The target is isoform 3 of programmed cell death 1 ligand 1 (PD-L1), from Hominoidea; the sequence shown may be one domain of it.

Target: MRIFAVFIFMTYWHLLNAFTVTVPKDLYVVEYGSNMTIECKFPVEKQLDLAALIVYWEMEDKNIIQFVHGEEDLKVQHSSYRQRARLLKDQLSLGNAALQITDVKLQDAGVYRCMISYGGADYKRITVKVNAPYNKINQRILVVDPVTSEHELTCQAEGYPKAEVIWTSSDHQVLSGD

Starting binder, a 74-residue minibinder: SEEEAKEKLERIQELLRMMNSMRASMAARLERAKNKGGDDDDDDDDNEEEVKSLEKTMKAFDDMFAPLIMKELQ

The two are predicted to dock like this:
């Protein structure tokens, strides 16, 4: 059986013709309210050809960036990212499709996907977790509704994804001298 | 294994949703470009060039569906 010959041919052909997006990091842990820049790298051998480049960033089913012909199409950008998310255009010539999100919110936690088309196409996933002080979030909720003191139920009512949010004690963070 | 096959299927479904979403957005941009030519600019050559450029980009994008799916099957 010639399975090794078929496998070697498929692997060799794939290496000769592969367009591959890579991620320096596939996991980011960021602080609530901070700024983050998440990166997808793609090969650029010569001068960048913007006419051939498509960059797409999404989080779950929310469009963040659609970059085509050197322009972001802001009409398709999900409202939760409006004025907070941009593609760092000066990084594109370096083969870096960098998404900057400012003022990170709890709902920014989740799985991000980048897809890049530039002669070939590929995509990658990046997980973002948001580190948030539990007392700080509960204090804001308590100010809006001072009658209730059930912090866990209030967060669930707001629809925050528990698996993608890292809760920390605000007492230790405020006083620790980090 | 059955778990590996299920994960690949989920990734392919995710990929297709993502690509179709981008395709729909580019198609909407193309339709806006086709409808813009009489209202904003007296020079139809500029509008026609944008339409041709978007059509070329969309064809190149459509040609990437099969290669991307093949990568996921591996």
């Amino acid at each position: 059986m010639r399975i090794f010959a078929v496998f070697i041919f498929m692997t060799y052909w794939h290496l000769l013709n592969a367009f591959t997006v890579t991620v320096p990091k596939d996991l980011y842990v960021v602080e609530y309210g901070s700024n983050m820049t998440i990166e997808c790298k793609f090969p650029v051998e010569k001068q960048l050809d913007l006419a051939a480049l498509i960059v797409y960033w999404e989080m779950e089913d929310k469009n963040i960036i659609q970059f085509v012909h050197g322009e972001e199409d802001l009409k398709v950008q999900h409202s939760s990212y409006r004025q907070r998310a941009r593609l760092l255009k000066d990084q594109l010539s370096l083969g870096n499709a960098a998404l900057q999100i400012t003022d990170v919110k709890l709902q920014d936690a989740g799985v991000y996907r980048c897809m890049i088309s530039y002669g070939g196409a590929d995509y990658k996933r990046i997980t973002v977790k948001v580190n948030a002080p539990y007392n700080k979030i509960n204090q804001r909720i308590l100010v809006v509704d001072p009658v209730t003191s059930e912090h866990e139920l209030t967060c669930q009512a707001e629809g925050y994804p528990k698996a993608e949010v890292i809760w920390t004690s605000s007492d230790h963070q405020v006083l620790s001298g980090d | 294994s059955e778990e590996e096959a299920k994960e690949k299927l989920e990734r392919i479904q995710e990929l297709l949703r993502m690509m179709n979403s981008m395709r729909a957005s580019m198609a909407a941009r193309l339709e806006r470009a086709k409808n813009k030519g009489g209202d904003d600019d007296d020079d139809d050559d500029d509008n026609e060039e944008e339409v041709k450029s978007l059509e070329k980009t969309m064809k190149a994008f459509d040609d990437m569906f099969a290669p991307l799916i093949m990568k996921e099957l591996q």

Every structure here is computed, and every verdict on binding is a prediction that rests on how the modelled interface rates, not on a measurement.

The first step tries M22F and R32M together, both on the binder's first helix; binding to the target holds about steady, per model, so the incumbent stays as it is. In the starting design, Met22 lies against the target's Ile54, Tyr56 and Met115, while Arg32 forms a salt bridge with Asp73 and sits near the like charge of Lys75. Phe22 rests on Gln66 instead, and Met32 keeps no lasting contact. Arg29 swings its salt bridge from Glu71 to Asp73, which perhaps makes up for the charge lost at position 32.

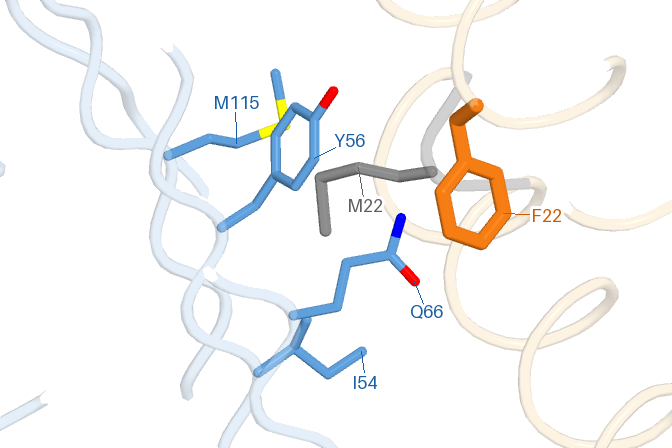
Close-up of M22F, with the old side chain gray, the new one orange, and target residues Ile54, Tyr56, Gln66 and Met115 blue. These views use one predicted model apiece and draw its polar contacts as dashes; the discussion ignores those that don't recur across predictions.

Next come R29Y on helix 1 and S53R on helix 2. Per the model, the pair probably enhances recognition of the target, and both mutations are carried forward. Arg29 had a salt bridge with the target's Glu71 and a hydrogen bond to the backbone of Val68; Tyr29 lies against Lys75 and Val76 instead. Ser53 had a hydrogen bond to His69; Arg53 forms a salt bridge with Asp73, though Lys75 is a like charge nearby. The whole pose shifts, so neither mutation can claim the gain. A plausible reason is that an aromatic ring suits Val76 and the positive charge suits Asp73.

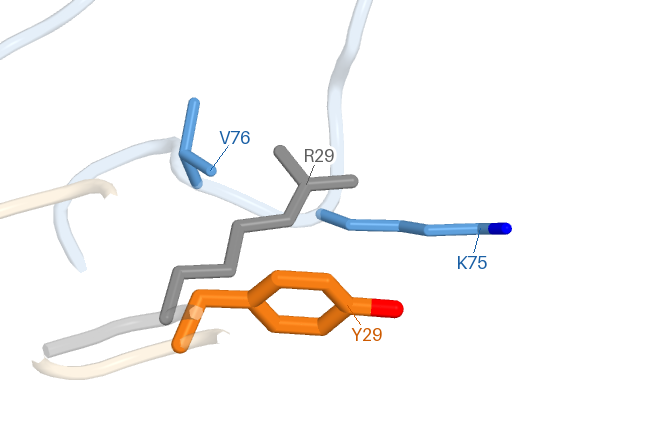
Close-up of R29Y, the old binder laid onto the new pose, with target residues Lys75 and Val76.

On that new incumbent, S25T on helix 1 and F61H on helix 2 are evaluated for their effect on binding to the target, and the call is strongly unfavorable. The incumbent stands. Ser25 has a hydrogen bond to the target's Asn63; Thr25 loses it and leans on Val76. Phe61 covers Ile54, Tyr56, Gln66 and Val68, whereas His61 only grazes Tyr56. The likely reason is that histidine, smaller and more polar, fills this largely greasy patch poorly, but the two mutations aren't separated.

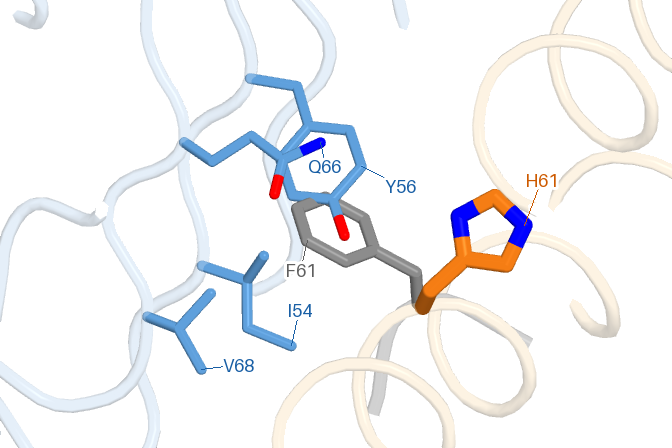
Close-up of F61H, with target residues Ile54, Tyr56, Gln66 and Val68.

Now R53V and A60L, both on helix 2, are tried; binding to the target drops, per model, and neither is kept. Arg53 holds its salt bridge with the target's Asp73, and Val53 has no lasting contact at all. Ala60 sits lightly near Ile54, Val68 and His69, and the larger Leu60 does no better, touching only Ile54 and His69. The binder's Glu50 also loses a salt bridge with Lys75. Valine carries no charge to offer Asp73, which may be much of the cost.

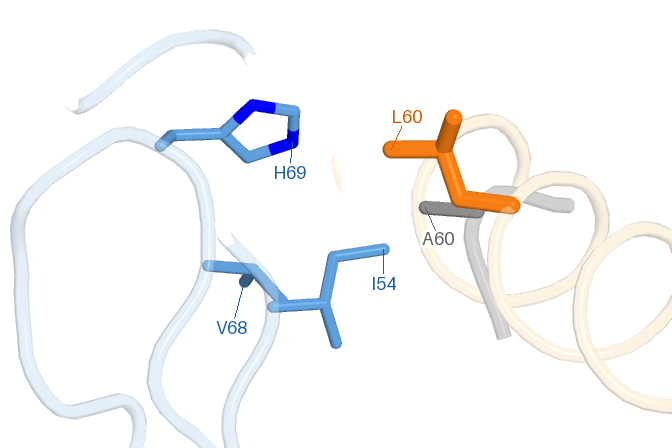
Close-up of A60L, with target residues Ile54, Val68 and His69.

The next step pairs E14K on helix 1 with E50S on helix 2. Per the model, they probably impair recognition of the target, and severely, so the incumbent is unchanged. Glu14 has salt bridges with the target's Arg113 and Arg125 and a hydrogen bond to Tyr123. Glu50 has a salt bridge with Lys75. The model settles on no trustworthy arrangement for the variant, so its new contacts can't be read. Still, reversing the charge at position 14 in front of two arginines is a likely source of trouble.

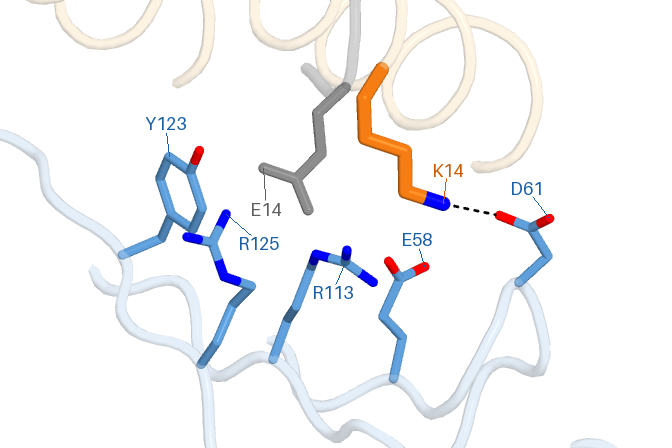
Close-up of E14K, with target residues Glu58, Asp61, Arg113, Tyr123 and Arg125.

R17S on helix 1 and F61V on helix 2 are evaluated for their effect on binding to the target, and the call is unfavorable. Both are dropped. Arg17 forms salt bridges with the target's Glu58 and Asp61, despite the like charge of Arg113 nearby; Ser17 has only a faint contact with Asp61. Phe61's broad contact with Ile54, Tyr56, Gln66 and Val68 shrinks to a light touch on Ile54. The pair probably gives up both charge pairing and aromatic bulk, in proportions this step can't tell.

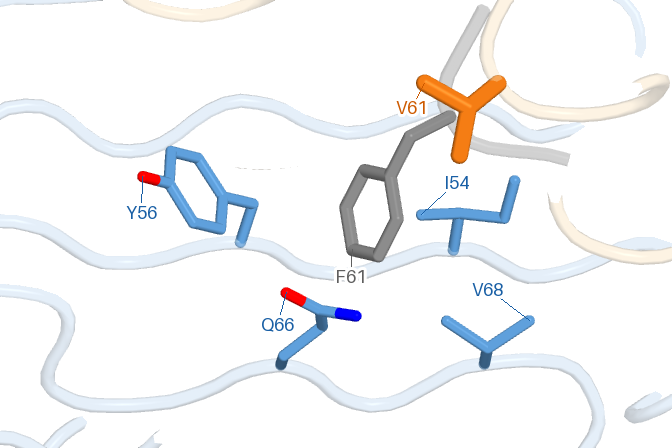
Close-up of F61V, with target residues Ile54, Tyr56, Gln66 and Val68.

S21H on helix 1 and L68N on helix 2 are tried; binding to the target holds about steady, per model, and the incumbent remains. Ser21 has a hydrogen bond to the backbone of the target's Asp61; His21 keeps it and adds one to Tyr56. Leu68 lies against Met115, Ala121 and Asp122, and Asn68 loses all three. The pose shifts, and Glu14 gives up some of its bonds while Arg11 gains a salt bridge with Asp122. Gains and losses may roughly cancel.

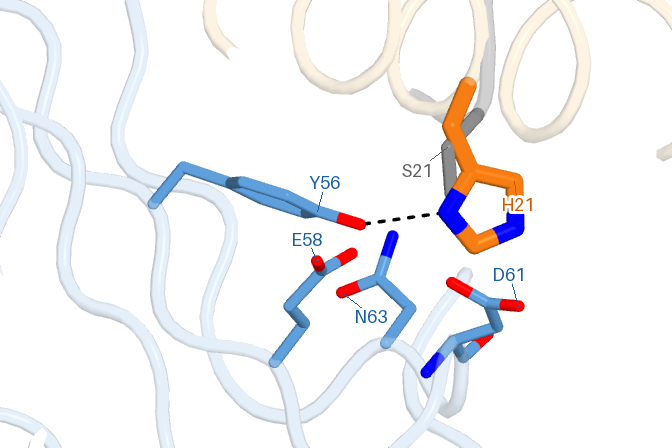
Close-up of S21H, the old binder laid onto the new pose, with target residues Tyr56, Glu58, Asp61 and Asn63.

The next step joins M18R on helix 1 to E50S on helix 2. Per the model, the pair probably impairs recognition of the target, and the incumbent stays. Met18 lies against the target's Tyr56, Glu58, Arg113 and Met115. Arg18 gains salt bridges with Glu58 and Asp61, yet it loses Tyr56 and brings its charge close to Arg113. Ser50, meanwhile, no longer has the salt bridge with Lys75. The new salt bridges evidently don't pay for the rest, perhaps because of the repulsion from Arg113.

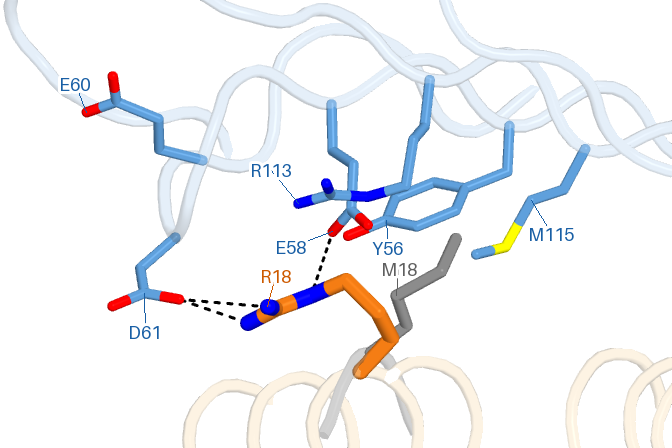
Close-up of M18R, with target residues Tyr56, Glu58, Glu60, Asp61, Arg113 and Met115.

M22F returns, now on the newer incumbent and alongside M64Q on helix 2. Both are evaluated for their effect on binding to the target, and the call is favorable, so both are carried forward. Met22 touches the target's Tyr56; Phe22 keeps that and adds Gln66. Met64 lies against Ile54, Met115 and Ser117, while Gln64 keeps Ile54 and forms hydrogen bonds to His69, Ser117 and the backbone of Ala52. Glutamine's polar end probably suits those polar partners, though M22F may share in the gain.

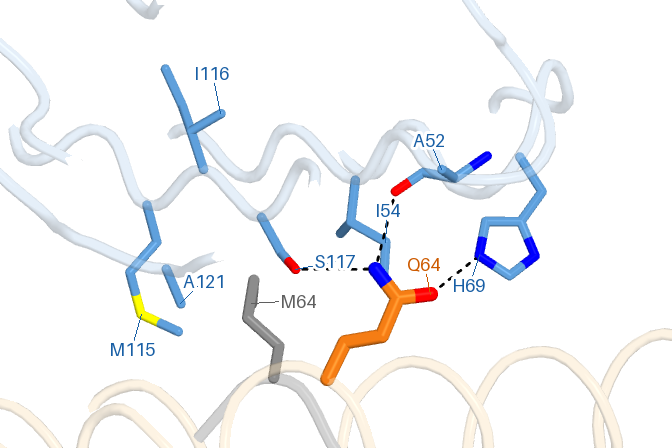
Close-up of M64Q, with target residues Ala52, Ile54, His69, Met115, Ile116, Ser117 and Ala121.

Against this incumbent, F22I and Y29A, both on helix 1, are tried; binding to the target drops sharply, per model. Neither is kept. Ile22 gives up the target's Gln66 but touches Ile54, Tyr56 and Met115, so its own contacts don't look poor. Tyr29 lies against Lys75 and Val76, and Ala29 reaches nothing. The pose shifts, and Glu14 loses its contact with Tyr123. Alanine is probably too small to cover the ground tyrosine did.

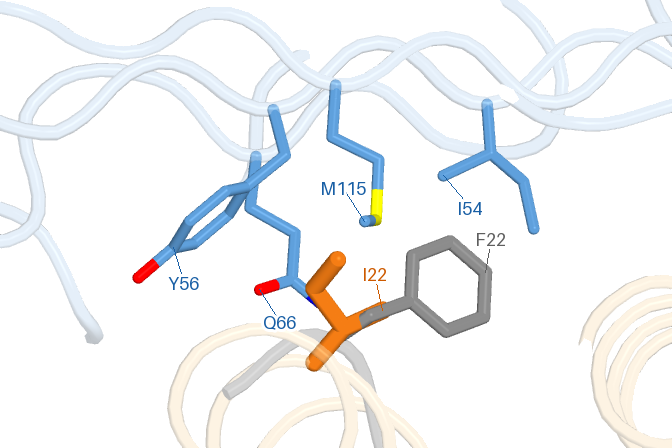
Close-up of F22I, the old binder laid onto the new pose, with target residues Ile54, Tyr56, Gln66 and Met115.

The next step combines M26L on helix 1 with K71R on helix 2. Per the model, they probably impair recognition of the target, by a wide margin, and the incumbent holds. Met26 lies against the target's Gln66 and Val76; Leu26 makes only slight contact with Gln66 and Asp73. Lys71 has a hydrogen bond to the backbone of Phe19, which Arg71 trades for contact with Tyr12. Both changes are conservative, so the size of the drop may owe more to the shifted pose, in which Glu14 loses contact with Arg113.

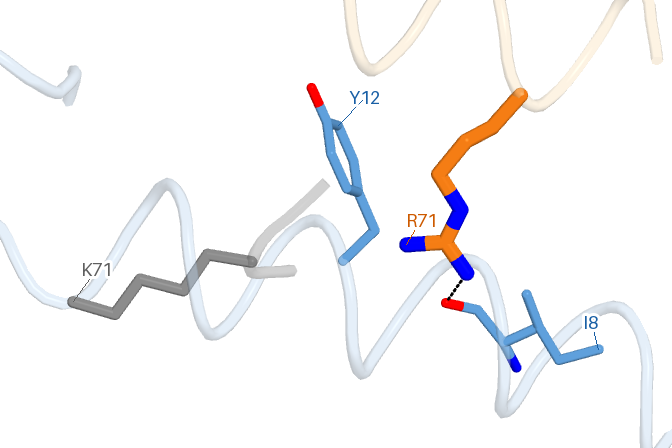
Close-up of K71R, the old binder laid onto the new pose, with target residues Ile8 and Tyr12.

S21N and M26L, both on helix 1, are evaluated for their effect on binding to the target, and the call is unfavorable. The incumbent stays. Ser21 only brushes the target's Tyr56, Glu58 and Asp61, while Asn21 forms hydrogen bonds to Tyr56, Glu58 and Asn63. Leu26 this time keeps Met26's contacts with Gln66 and Val76. Locally, then, nothing looks worse. The pose shifts, however, and Glu14 loses its salt bridge with Arg125 and its hydrogen bond to Tyr123, which may outweigh the gains.

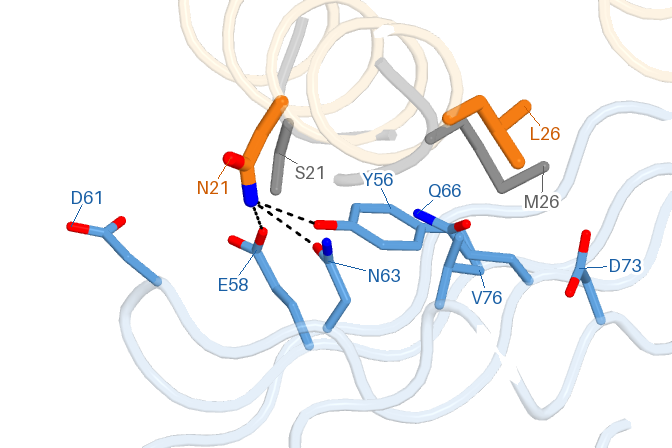
Close-up of S21N and M26L, the old binder laid onto the new pose, with target residues Tyr56, Glu58, Asp61, Asn63, Gln66, Asp73 and Val76.

S21N on helix 1 and K71R on helix 2 are tried together; binding to the target drops sharply, per model, and both are set aside. Asn21 gains hydrogen bonds to the target's Glu58 and Asp61. Arg71 loses the bond Lys71 makes to the backbone of Phe19 and only skims Ala18. Met26 and Tyr29 both come away from Val76. These losses point the right way, but the contacts don't fully explain so large a fall.

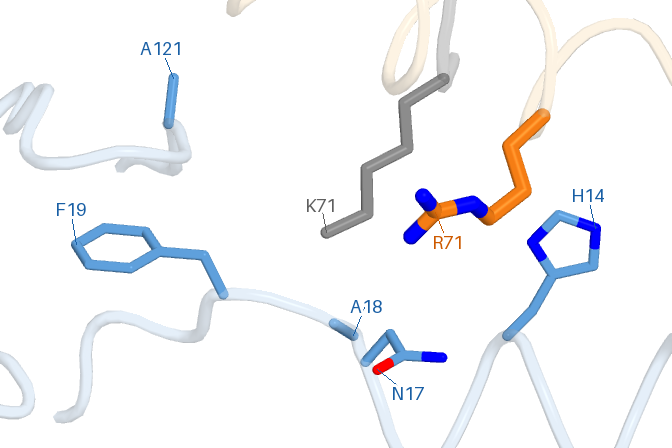
Close-up of K71R, with target residues His14, Asn17, Ala18, Phe19 and Ala121.

Two more helix 1 mutations follow, R11W and S25L. Per the model, they probably impair recognition of the target, again severely, and the incumbent is unchanged. Arg11 has only a light touch on the target's Tyr123, whereas Ser25 has hydrogen bonds to Asn63 and Gln66. The variant's placement is too uncertain to read new contacts from. Leucine's side chain can't form hydrogen bonds, so losing those two is a likely part of the cost.

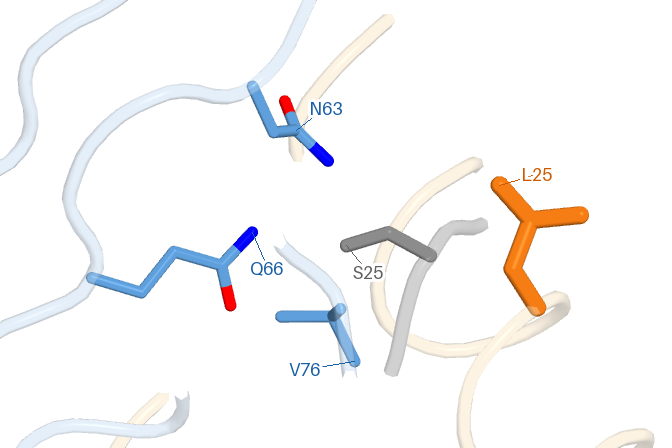
Close-up of S25L, the variant laid onto the earlier design's pose, with target residues Asn63, Gln66 and Val76.

Y29V on helix 1 and F65L on helix 2 are evaluated for their effect on binding to the target, and the call is unfavorable. Neither is carried forward. Tyr29's contact with the target's Lys75 and Val76 gives way to Val29 against Asp73. Phe65 lies against Ile54, Met115, Ile116, Ser117 and Ala121, and Leu65 keeps none of them as the pose shifts. Losing two aromatic rings probably hurts, but which matters more is open.

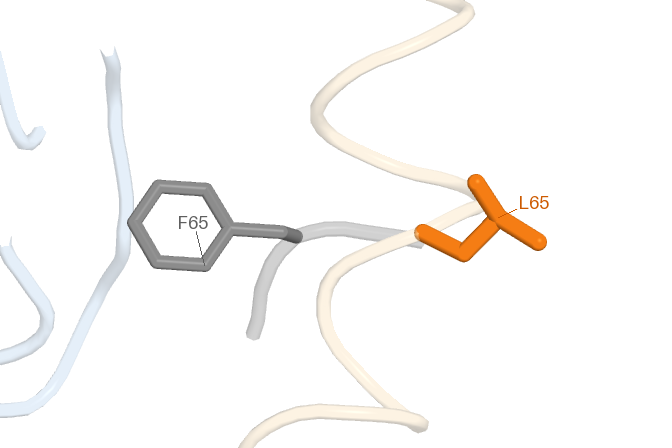
Close-up of F65L, the old binder laid onto the new pose, with no target residue close enough to be drawn.

M26V on helix 1 and R53T on helix 2 are tried; binding to the target drops sharply, per model, and the incumbent stands. Val26, shorter than Met26, just grazes the target's Gln66 and Val76. Thr53 has no lasting contact where Arg53 has its salt bridge with Asp73. Gln64 also loses its hydrogen bonds to His69 and the backbone of Ala52. As with valine earlier, an uncharged residue at position 53 probably leaves Asp73 unpaired.

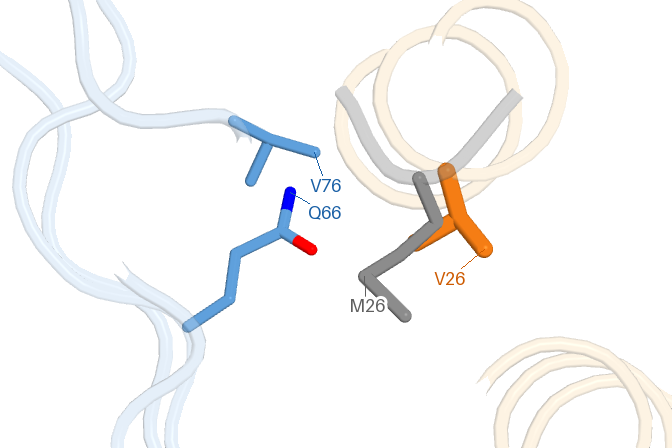
Close-up of M26V, the old binder laid onto the new pose, with target residues Gln66 and Val76.

On helix 2, F61I and L68I come together. Per the model, they probably impair recognition of the target, by a large margin, and neither is kept. Phe61 lies against the target's Tyr56 and Met115; Ile61 keeps Met115, gains Ser117 and loses Tyr56. Leu68 touches Ala121 and Asp122, and Ile68 touches nothing lasting. Asn68 lost its contacts too, without a predicted penalty, so the missing aromatic ring at position 61 is the likelier problem, though the pose also shifts.

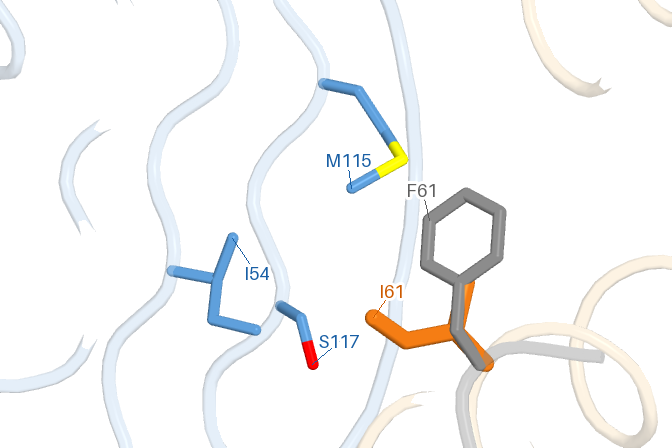
Close-up of F61I, the old binder laid onto the new pose, with target residues Ile54, Met115 and Ser117.

M26L on helix 1 and R53H on helix 2 are evaluated for their effect on binding to the target, and the call is strongly unfavorable. The incumbent stays as it is. Leu26 has only a slight contact with the target's Gln66 and loses Val76. His53 trades the salt bridge with Asp73 for a faint touch on Glu71. The pose shifts, and Glu14 again loses its bonds to Tyr123 and Arg125. Histidine, often uncharged, is probably a weak stand-in for arginine here.

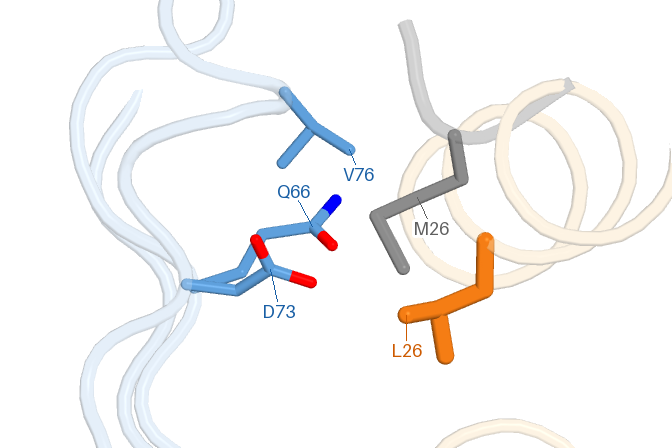
Close-up of M26L, with target residues Gln66, Asp73 and Val76.

The overall best is therefore the incumbent from the step that paired M22F with M64Q. It carries M22F, R29Y, S53R and M64Q, and is predicted to bind far better than the starting design.

Final binder: SEEEAKEKLERIQELLRMMNSFRASMAAYLERAKNKGGDDDDDDDDNEEEVKRLEKTMKAFDDQFAPLIMKELQ

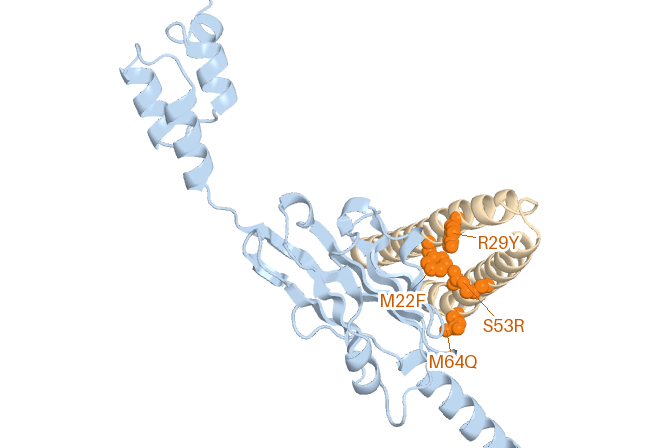
The whole final complex, target pale blue and binder pale orange, with the side chains that differ from the start as orange spheres.

So what does this target want from a binder? The predictions favor two helices that combine aromatic contacts with well-placed charges. Every mutation was tested alongside another, so these lessons are leanings, not proofs.

On helix 1, position 14 wants a negative charge facing Arg113, Arg125 and Tyr123, and position 17 probably a positive one for Glu58. Position 18 seems better greasy than charged, since Arg113 is close. Position 25 favors a small serine bonded to Asn63 and Gln66; threonine and leucine both came with large predicted losses. Position 26 favors methionine, even over leucine. Position 29 favors tyrosine against Lys75 and Val76. Phenylalanine at 22 belongs to the best design, but its own share is unclear.

On helix 2, position 53 wants arginine for Asp73: valine, threonine and histidine all came with losses. Position 61 wants phenylalanine over Tyr56 and Met115, and position 65 probably does too, against Ile54 and its neighbors. Position 64 suits a glutamine that can bond to His69, Ser117 and the backbone of Ala52. Position 71 seems to prefer lysine to arginine, while position 68 looks more tolerant, at least of asparagine.

What to avoid is trimming the aromatics, leaving Asp73 without a partner, or placing positive charge beside Arg113 without a strong acidic partner. Extra hydrogen bonds don't guarantee a gain either: asparagine at 21 adds them twice, and the predicted binding falls both times.